A binder at this site on a RelE/ParE family toxin, from a type II toxin-antitoxin system of a Flavobacteriales bacterium, has to satisfy two kinds of chemistry. A strand offers backbone groups that need hydrogen-bond partners, while the neighbouring helices present hydrophobic side chains among charged ones, which are costly to strip of water. The binder here is a nanobody, edited by a script. All structures are predicted, and each effect described comes from a model's assessment of the interface, not from a measurement.

Target sequence: MNVIWSAWALAQLEQLHDWHCAEASQEVADRIVVEIFAVTRQLEELPYSGQFEPWLEHQGLGHRRVVVGNYKVVYRVLEEEVRIVDVFDSRQDPDKMTV

Starting nanobody: QVQLVESGGGLVQAGGSLRLSCAASGSTSSIKAVGWYRQAPGKQRELVAVIFSSRIKAYADSVEGRSTISSDNAKNTVYLQLSSLKPEDTAVYYCNAAANLESDDDWLESYWGQGTQVTVSS

Predicted starting complex, target first:
Amino acid sequence: MNVIWSAWALAQLEQLHDWHCAEASQEVADRIVVEIFAVTRQLEELPYSGQFEPWLEHQGLGHRRVVVGNYKVVYRVLEEEVRIVDVFDSRQDPDKMTV
Amino acid sequence: QVQLVESGGGLVQAGGSLRLSCAASGSTSSIKAVGWYRQAPGKQRELVAVIFSSRIKAYADSVEGRSTISSDNAKNTVYLQLSSLKPEDTAVYYCNAAANLESDDDWLESYWGQGTQVTVSS
């Protein structure tokens, strides 16, 4: 199944890379980005493998998540594609998830 | 629409180098990220490196210290320089672009090239 990114989710991935470069190292930042892309390969084959995101259940839009370290890769499965809607730091206020 | 054409693959001796090119055409100003992927026979396609339009770059551990991704915006081309090549680097290399939809810039569409074969002999 095709996996596409929202512009917001891609921007979050860029921001987390910058943050880890500043707070740790480029090697750490690179590993997190690569791990997130590796998990999205799983979604191409197994689009329903992520659990439902409880914080977004009230919207009724079927949001799911895959956890990578401290990050949630938040997505929806539509008829012909998986849409990644956010990459969210789970240590932040969950009300700040953008969907 | 974005079209991608890879080139620069071939047969190379272990320890050698190659420069792969991903030439983009069409709506190239809408591209937000370009990634190089590879797929060896019987394996899943894996990310090798990505460059964002913001200049941020990230590399897989398997090529760390042996690869450089770069862009030439005047030519709409992204390069992957591979050095110290190993037989394990043998794969088809694909480029991928994430680009804004023309009618809705809140979403990115994914475009793939046809791939270029890299074969590293021992």

Numbering is sequential along each chain and follows no antibody scheme. At the start, the binder's CDR2 and nearby framework lie on the target's helices, and CDR3 runs along the strand around target W5. Each mutant is made from and compared with the current lead, initially this design.

The first mutant combines D106G and L108I in CDR3. Binder D106 makes a backbone-to-backbone hydrogen bond with target A7, while L108 makes one with target W5 and rests against W5, S6, A7 and L10. The pair ranks worse and is dropped. The model cannot place this mutant reliably, so its contacts are unknown. Flexible glycine or β-branched isoleucine might disturb the backbone pairing, but their effects cannot be separated.

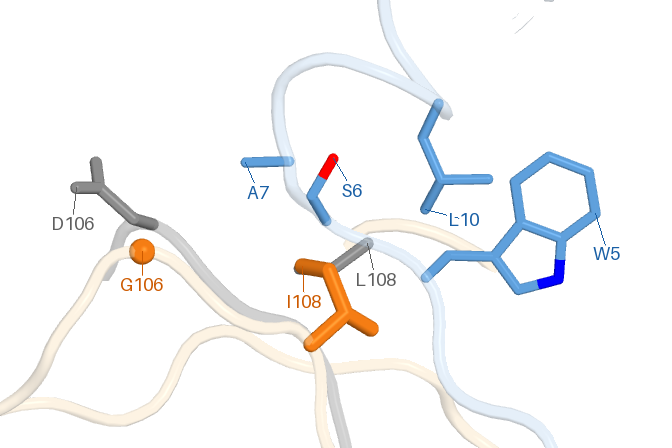
L108I and D106G near target W5, S6, A7 and L10, with old side chains gray, new ones orange and target residues blue. These views use one predicted model apiece and draw its polar contacts as dashes; a bond that most other predictions lack is treated as absent in the text.

W107S replaces the CDR3 tryptophan that lies across target I4, W5, S6 and R83. It is predicted to weaken binding greatly and is discarded. No dependable pose emerges, probably because a small hydroxyl side chain cannot replace the broad indole ring covering the strands.

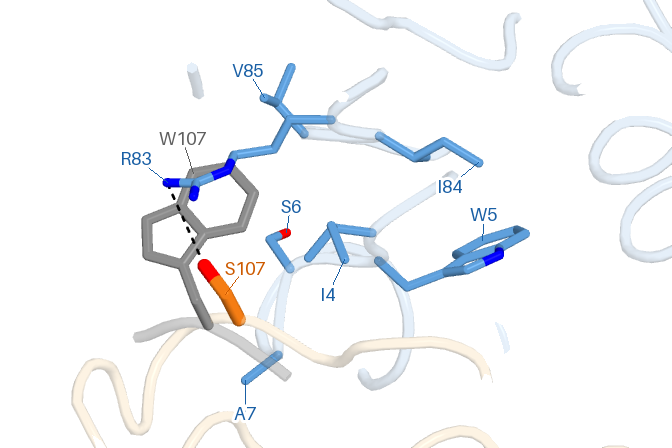
W107S beside target I4, W5, S6 and R83.

L108W and S110G come together in CDR3, where L108 contacts target W5, S6, A7 and L10, and S110 only grazes target N2 and V3. This mutant ranks far better and becomes the current lead. W108 keeps the backbone bond to target W5 and packs against L10, while G110 forms a backbone hydrogen bond to target N2. Elsewhere, binder K32 gains packing with target L10 and a salt bridge to E14, and binder A33 meets target F37, although binder I56 and A58 lose target E14 and V33, respectively. Glycine may let the loop settle closer, or the larger ring may shift it favorably; neither edit is tested alone.

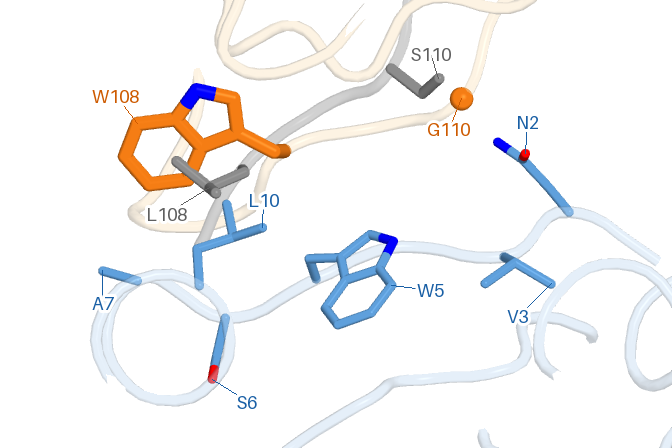
L108W and S110G with target N2, V3, W5 and L10.

In CDR2, I56T alters a side chain that leans on target H17. Predicted binding is essentially unchanged, and I56 stays. Threonine still reaches H17, perhaps because it shares isoleucine's branched shape. New hydrogen bonds elsewhere, to target R41, E14 and H17, may offset the loss of binder K32's salt bridge and some packing on target F37 and A38.

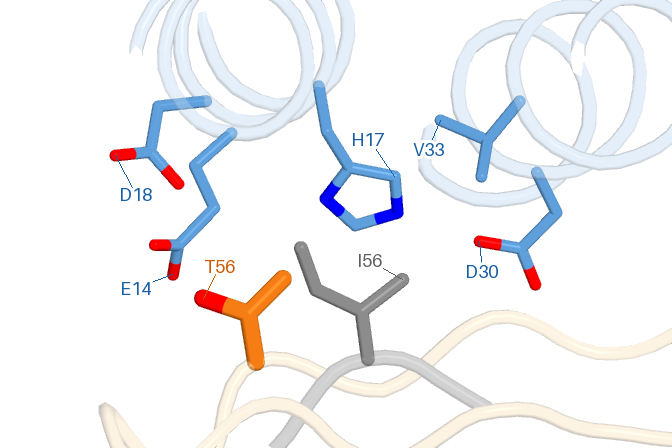
I56T near target E14, H17 and D18.

W107H puts a smaller aromatic ring where the binder's tryptophan covers target I4, W5, S6 and R83. By the model, this mutant is far less likely to bind, so W107 remains. Its placement on the target is uncertain. Together with the serine result, this suggests that the position needs a large hydrophobic surface and that aromaticity alone is insufficient.

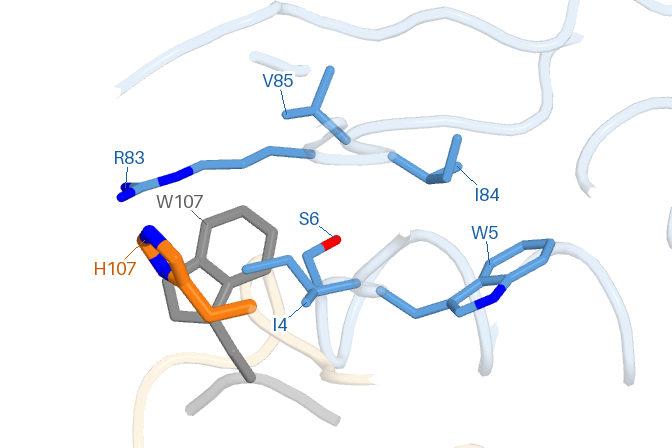
W107H laid onto the earlier design's pose, with target I4, W5, S6 and R83.

The next mutant carries S53D in CDR2 and E109R in CDR3. Binder S53 touches and hydrogen-bonds to target E14, while E109 lies against target I4, near the similarly charged E81. The combination is expected to reduce affinity and is not kept. R109 retains the I4 contact and forms a salt bridge with target E81, but D53 brings negative charge beside target E14, and binder L47 loses target F37. Repulsion at E14 plausibly outweighs the new ion pair, though neither edit is isolated.

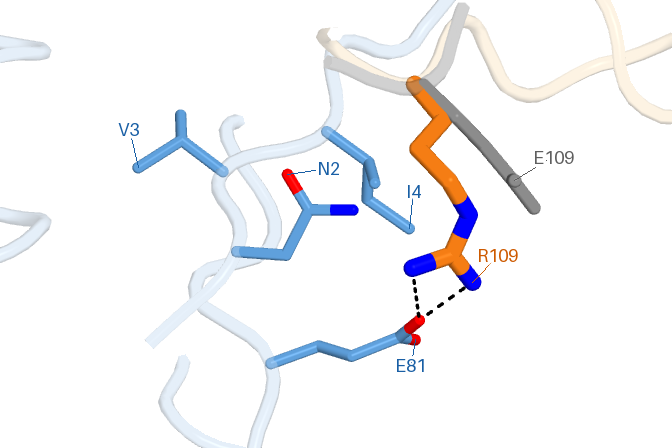
E109R with target N2, I4 and E81.

K57T in CDR2 arrives with L101R, D106S and W108L in CDR3. In the current lead, K57 hardly reaches target D30, L101 has no stable partner, D106 pairs with the backbone of target A7, and W108 pairs with target W5 while touching L10. The set is predicted to improve binding, and all four edits are carried forward. T57 makes backbone hydrogen bonds to target H17 and Q26, and R101 forms a salt bridge with target E81, albeit close to R83. S106 and L108 preserve the backbone pairing, with L108 against target A7 and L10. Binder S54 and I56 regain target E14, and binder A58 regains target V33, as the contacts acquired earlier by binder K32 and A33 disappear. The added polar bonds may help, but no single edit can be credited.

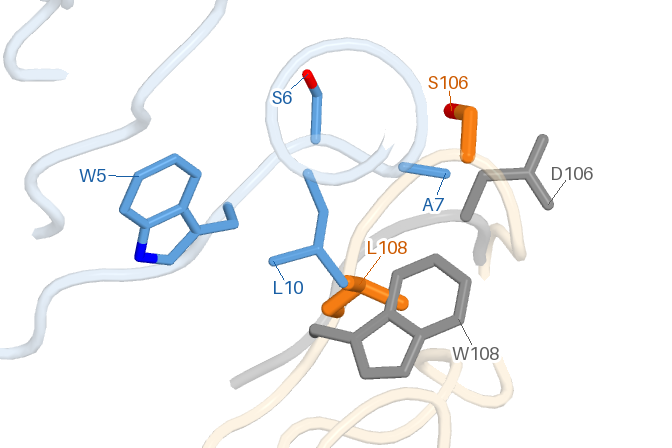
W108L and D106S beside target W5, S6, A7 and L10.

S54D changes a CDR2 serine that hydrogen-bonds to target E14. The mutant ranks worse, and serine is retained. D54 has no persistent target contact, and binder S53 bonds to E14 instead. The likely cause is that aspartate cannot donate the serine's hydrogen bond and is repelled by the glutamate.

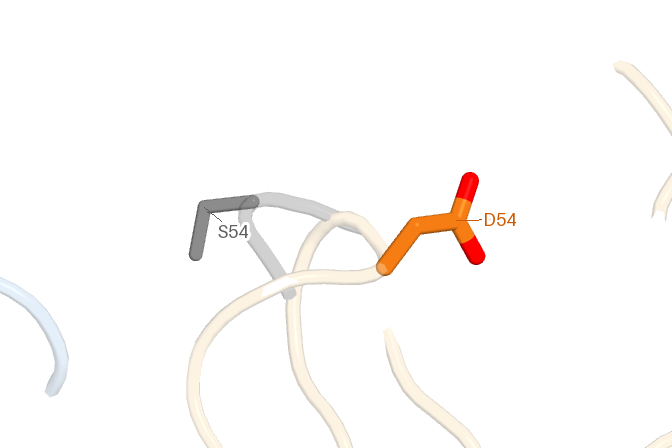
S54D, with the old binder laid onto the new pose and no target residue close enough to draw.

Another mutant spans all three CDRs with A33P, F52D, R101G and S106R. Binder A33 brushes target L10; F52 sits among target L10, L13, E14 and F37; R101 pairs with target E81; and S106 bonds to the backbone of target A7. These edits are predicted to impair binding severely, and none is adopted. The model finds no trustworthy arrangement for the complex. F52D is a reasonable suspect, since it puts an acid into a hydrophobic patch beside a glutamate, but the other edits could contribute.

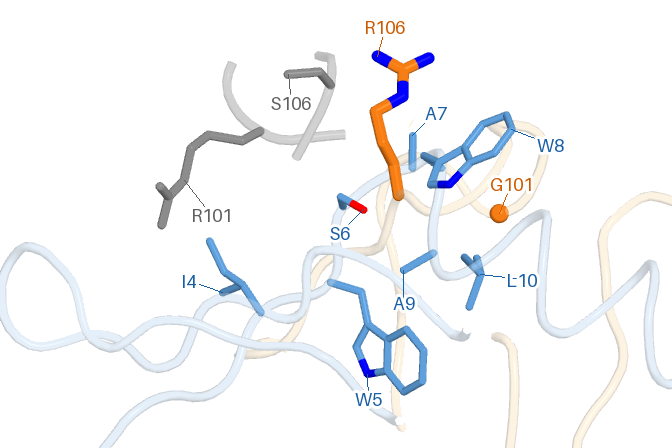
S106R and R101G laid onto the earlier design's pose, with target residues I4 through L10.

A58Q lengthens a CDR2 side chain tucked against target D30 and V33. It ranks far worse and is set aside. There is no reliable pose to inspect, but a space that suits a methyl group against the helix probably cannot accommodate glutamine.

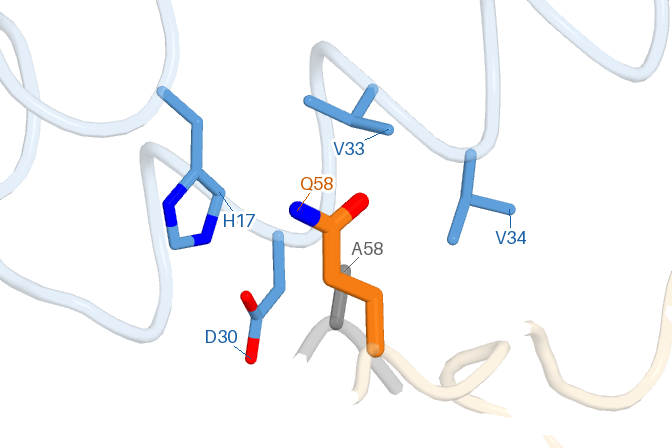
A58Q near target H17, D30, V33 and V34.

A98L enlarges a CDR3 residue that has no consistent contact with the target. The edit is expected to enhance affinity and joins the current lead. L98 reaches target W5 and F37, apparently filling a hydrophobic gap between strand and helix that alanine leaves open. Binder Y37 also gains packing against target R41, as do binder R101 and E109 against target I4.

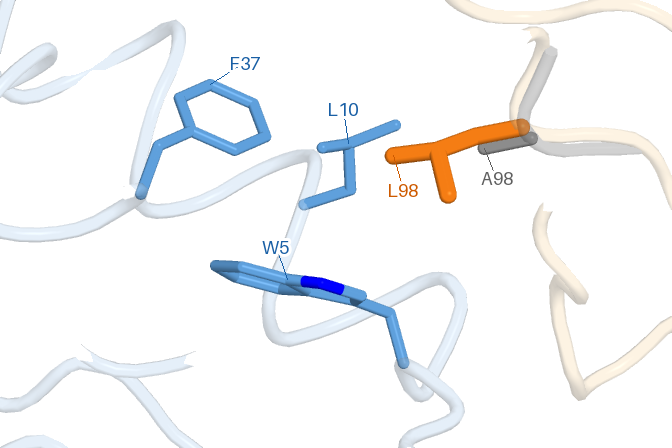
A98L with target W5, L10 and F37.

R101L removes the CDR3 arginine that touches target I4 and forms a salt bridge with E81, close to R83. The ranking hardly moves, and R101 is kept. Leucine makes no lasting target contact, so the arginine seems to bring little net benefit. Its attraction to target E81 may be cancelled by repulsion from R83.

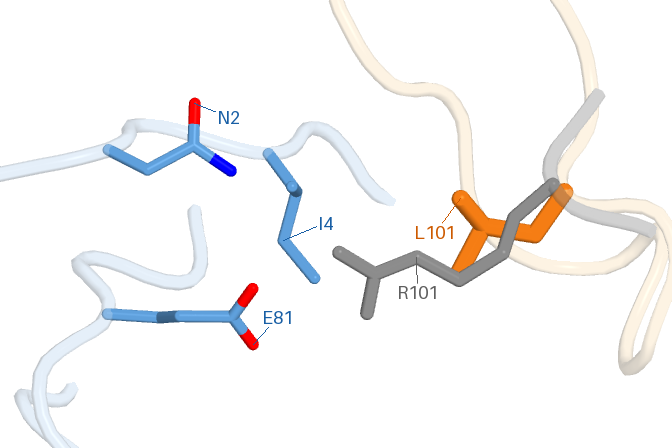
R101L near target N2, I4 and E81.

I56Q is paired with S106D. Binder I56 rests on target E14 and H17, and S106 bonds through its backbone to target A7. Expected affinity stays about level, leaving the current lead in place. Q56 hydrogen-bonds to target H17 and the backbone of E14, while D106 keeps the bond to target A7. Polar bonds at binder position 56 appear to be a roughly even trade for hydrophobic packing.

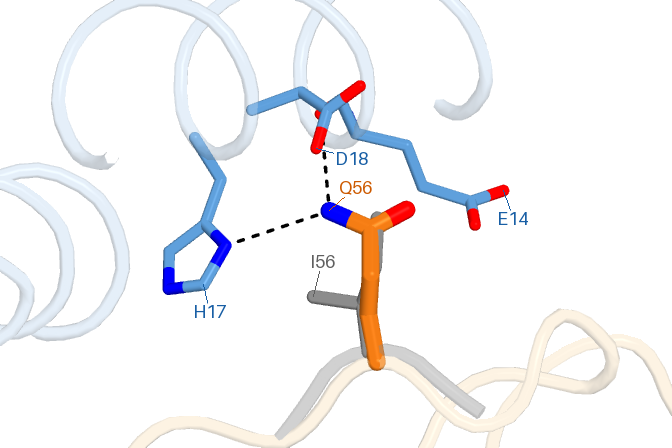
I56Q beside target E14, H17 and D18.

F52L and L98F swap side chains between CDR2 and CDR3. Binder F52 contacts target L10, L13, E14 and F37, and L98 contacts target W5 and F37. The swap makes the mutant less likely to bind, by the model, and is rejected. L52 retains only target E14 and F98 only target W5, so neither reaches F37. Binder R101 and E109 also lose target I4, and E109 loses a hydrogen bond to target N2. With overall composition unchanged, the result suggests that shape matters at this patch, although either edit could be responsible.

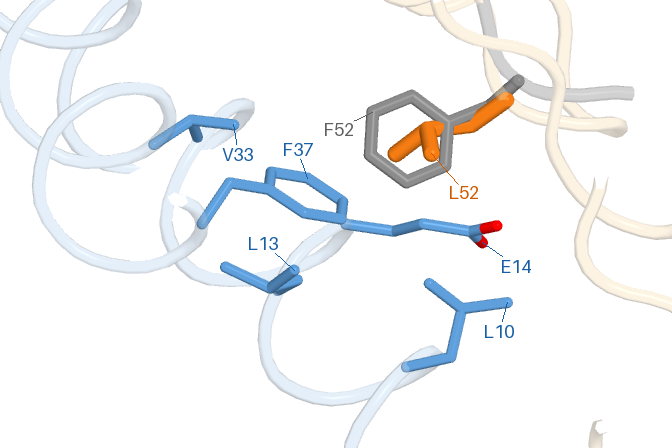
F52L among target L10, L13, E14 and F37.

S106K introduces a positive charge where CDR3 pairs with the backbone of target A7. This mutant ranks about the same, so serine stays. K106 makes the same main-chain bond, which presumably depends little on side-chain charge.

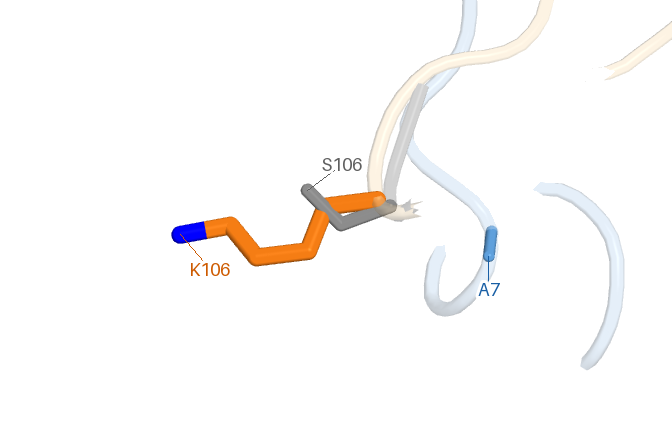
S106K next to target A7.

S106F places a bulky ring at that binder position, again replacing the serine bonded to target A7. The model predicts no appreciable change in binding, and the edit is not taken up. The backbone bond persists, though binder Y37 loses its packing on target R41. Side-chain bulk seems to matter as little here as charge.

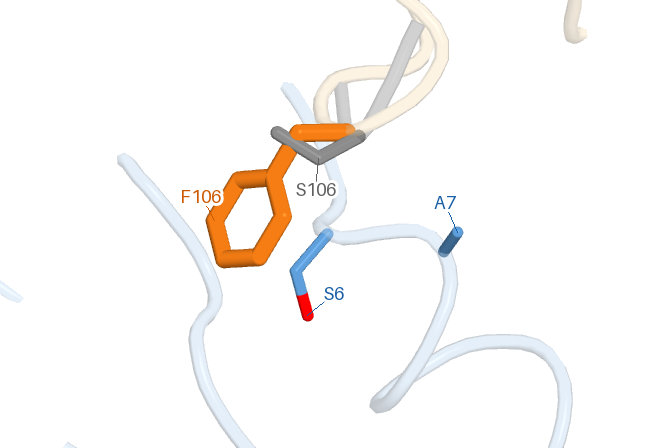
S106F next to target S6 and A7.

The best design overall is the one produced by A98L. It carries K57T, A98L, L101R, D106S and S110G relative to the start, ranks far better than that design, and has a confidently predicted interface.

Final nanobody: QVQLVESGGGLVQAGGSLRLSCAASGSTSSIKAVGWYRQAPGKQRELVAVIFSSRITAYADSVEGRSTISSDNAKNTVYLQLSSLKPEDTAVYYCNALANRESDDSWLEGYWGQGTQVTVSS

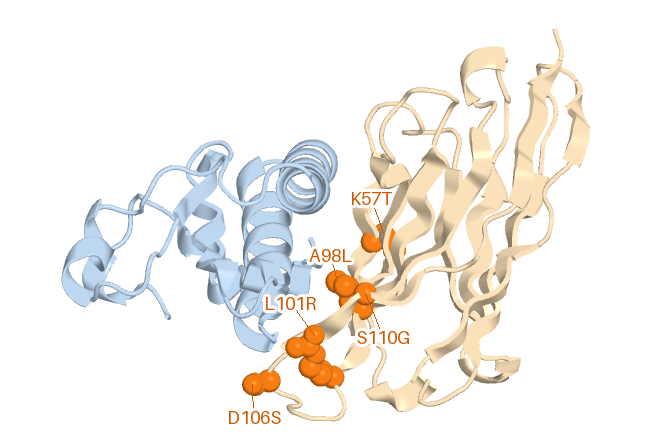
The final complex, with the target pale blue, the binder pale orange and side chains that differ from the start shown as orange spheres.

For this target, the predictions favor a binder that pairs with the strand and fits closely over the adjacent hydrophobic patch. On the strand side, that means backbone bonds from binder positions 106 and 108 to target A7 and W5, with a large tryptophan at 107 between them. Position 106 accepts serine, aspartate, lysine or phenylalanine, and both leucine and tryptophan at 108 appear in improved designs. Glycine at 110 and threonine at 57 accompany gains, though neither is tested alone. On the patch, the model prefers binder F52 against target L10, L13 and F37, and a leucine at 98 spanning target W5 and F37. Binder L47 and V50 also cover F37, and binder D61 forms a salt bridge with target R31, but these are never varied.

Along the helices, the predictions favor a small residue at binder position 58 and a neutral hydrogen-bond donor at 54, while 56 and 101 tolerate the alternatives tried. They argue against shrinking binder W107, putting a long side chain at 58, swapping the shapes at 52 and 98, or bringing acidic side chains close to target E14.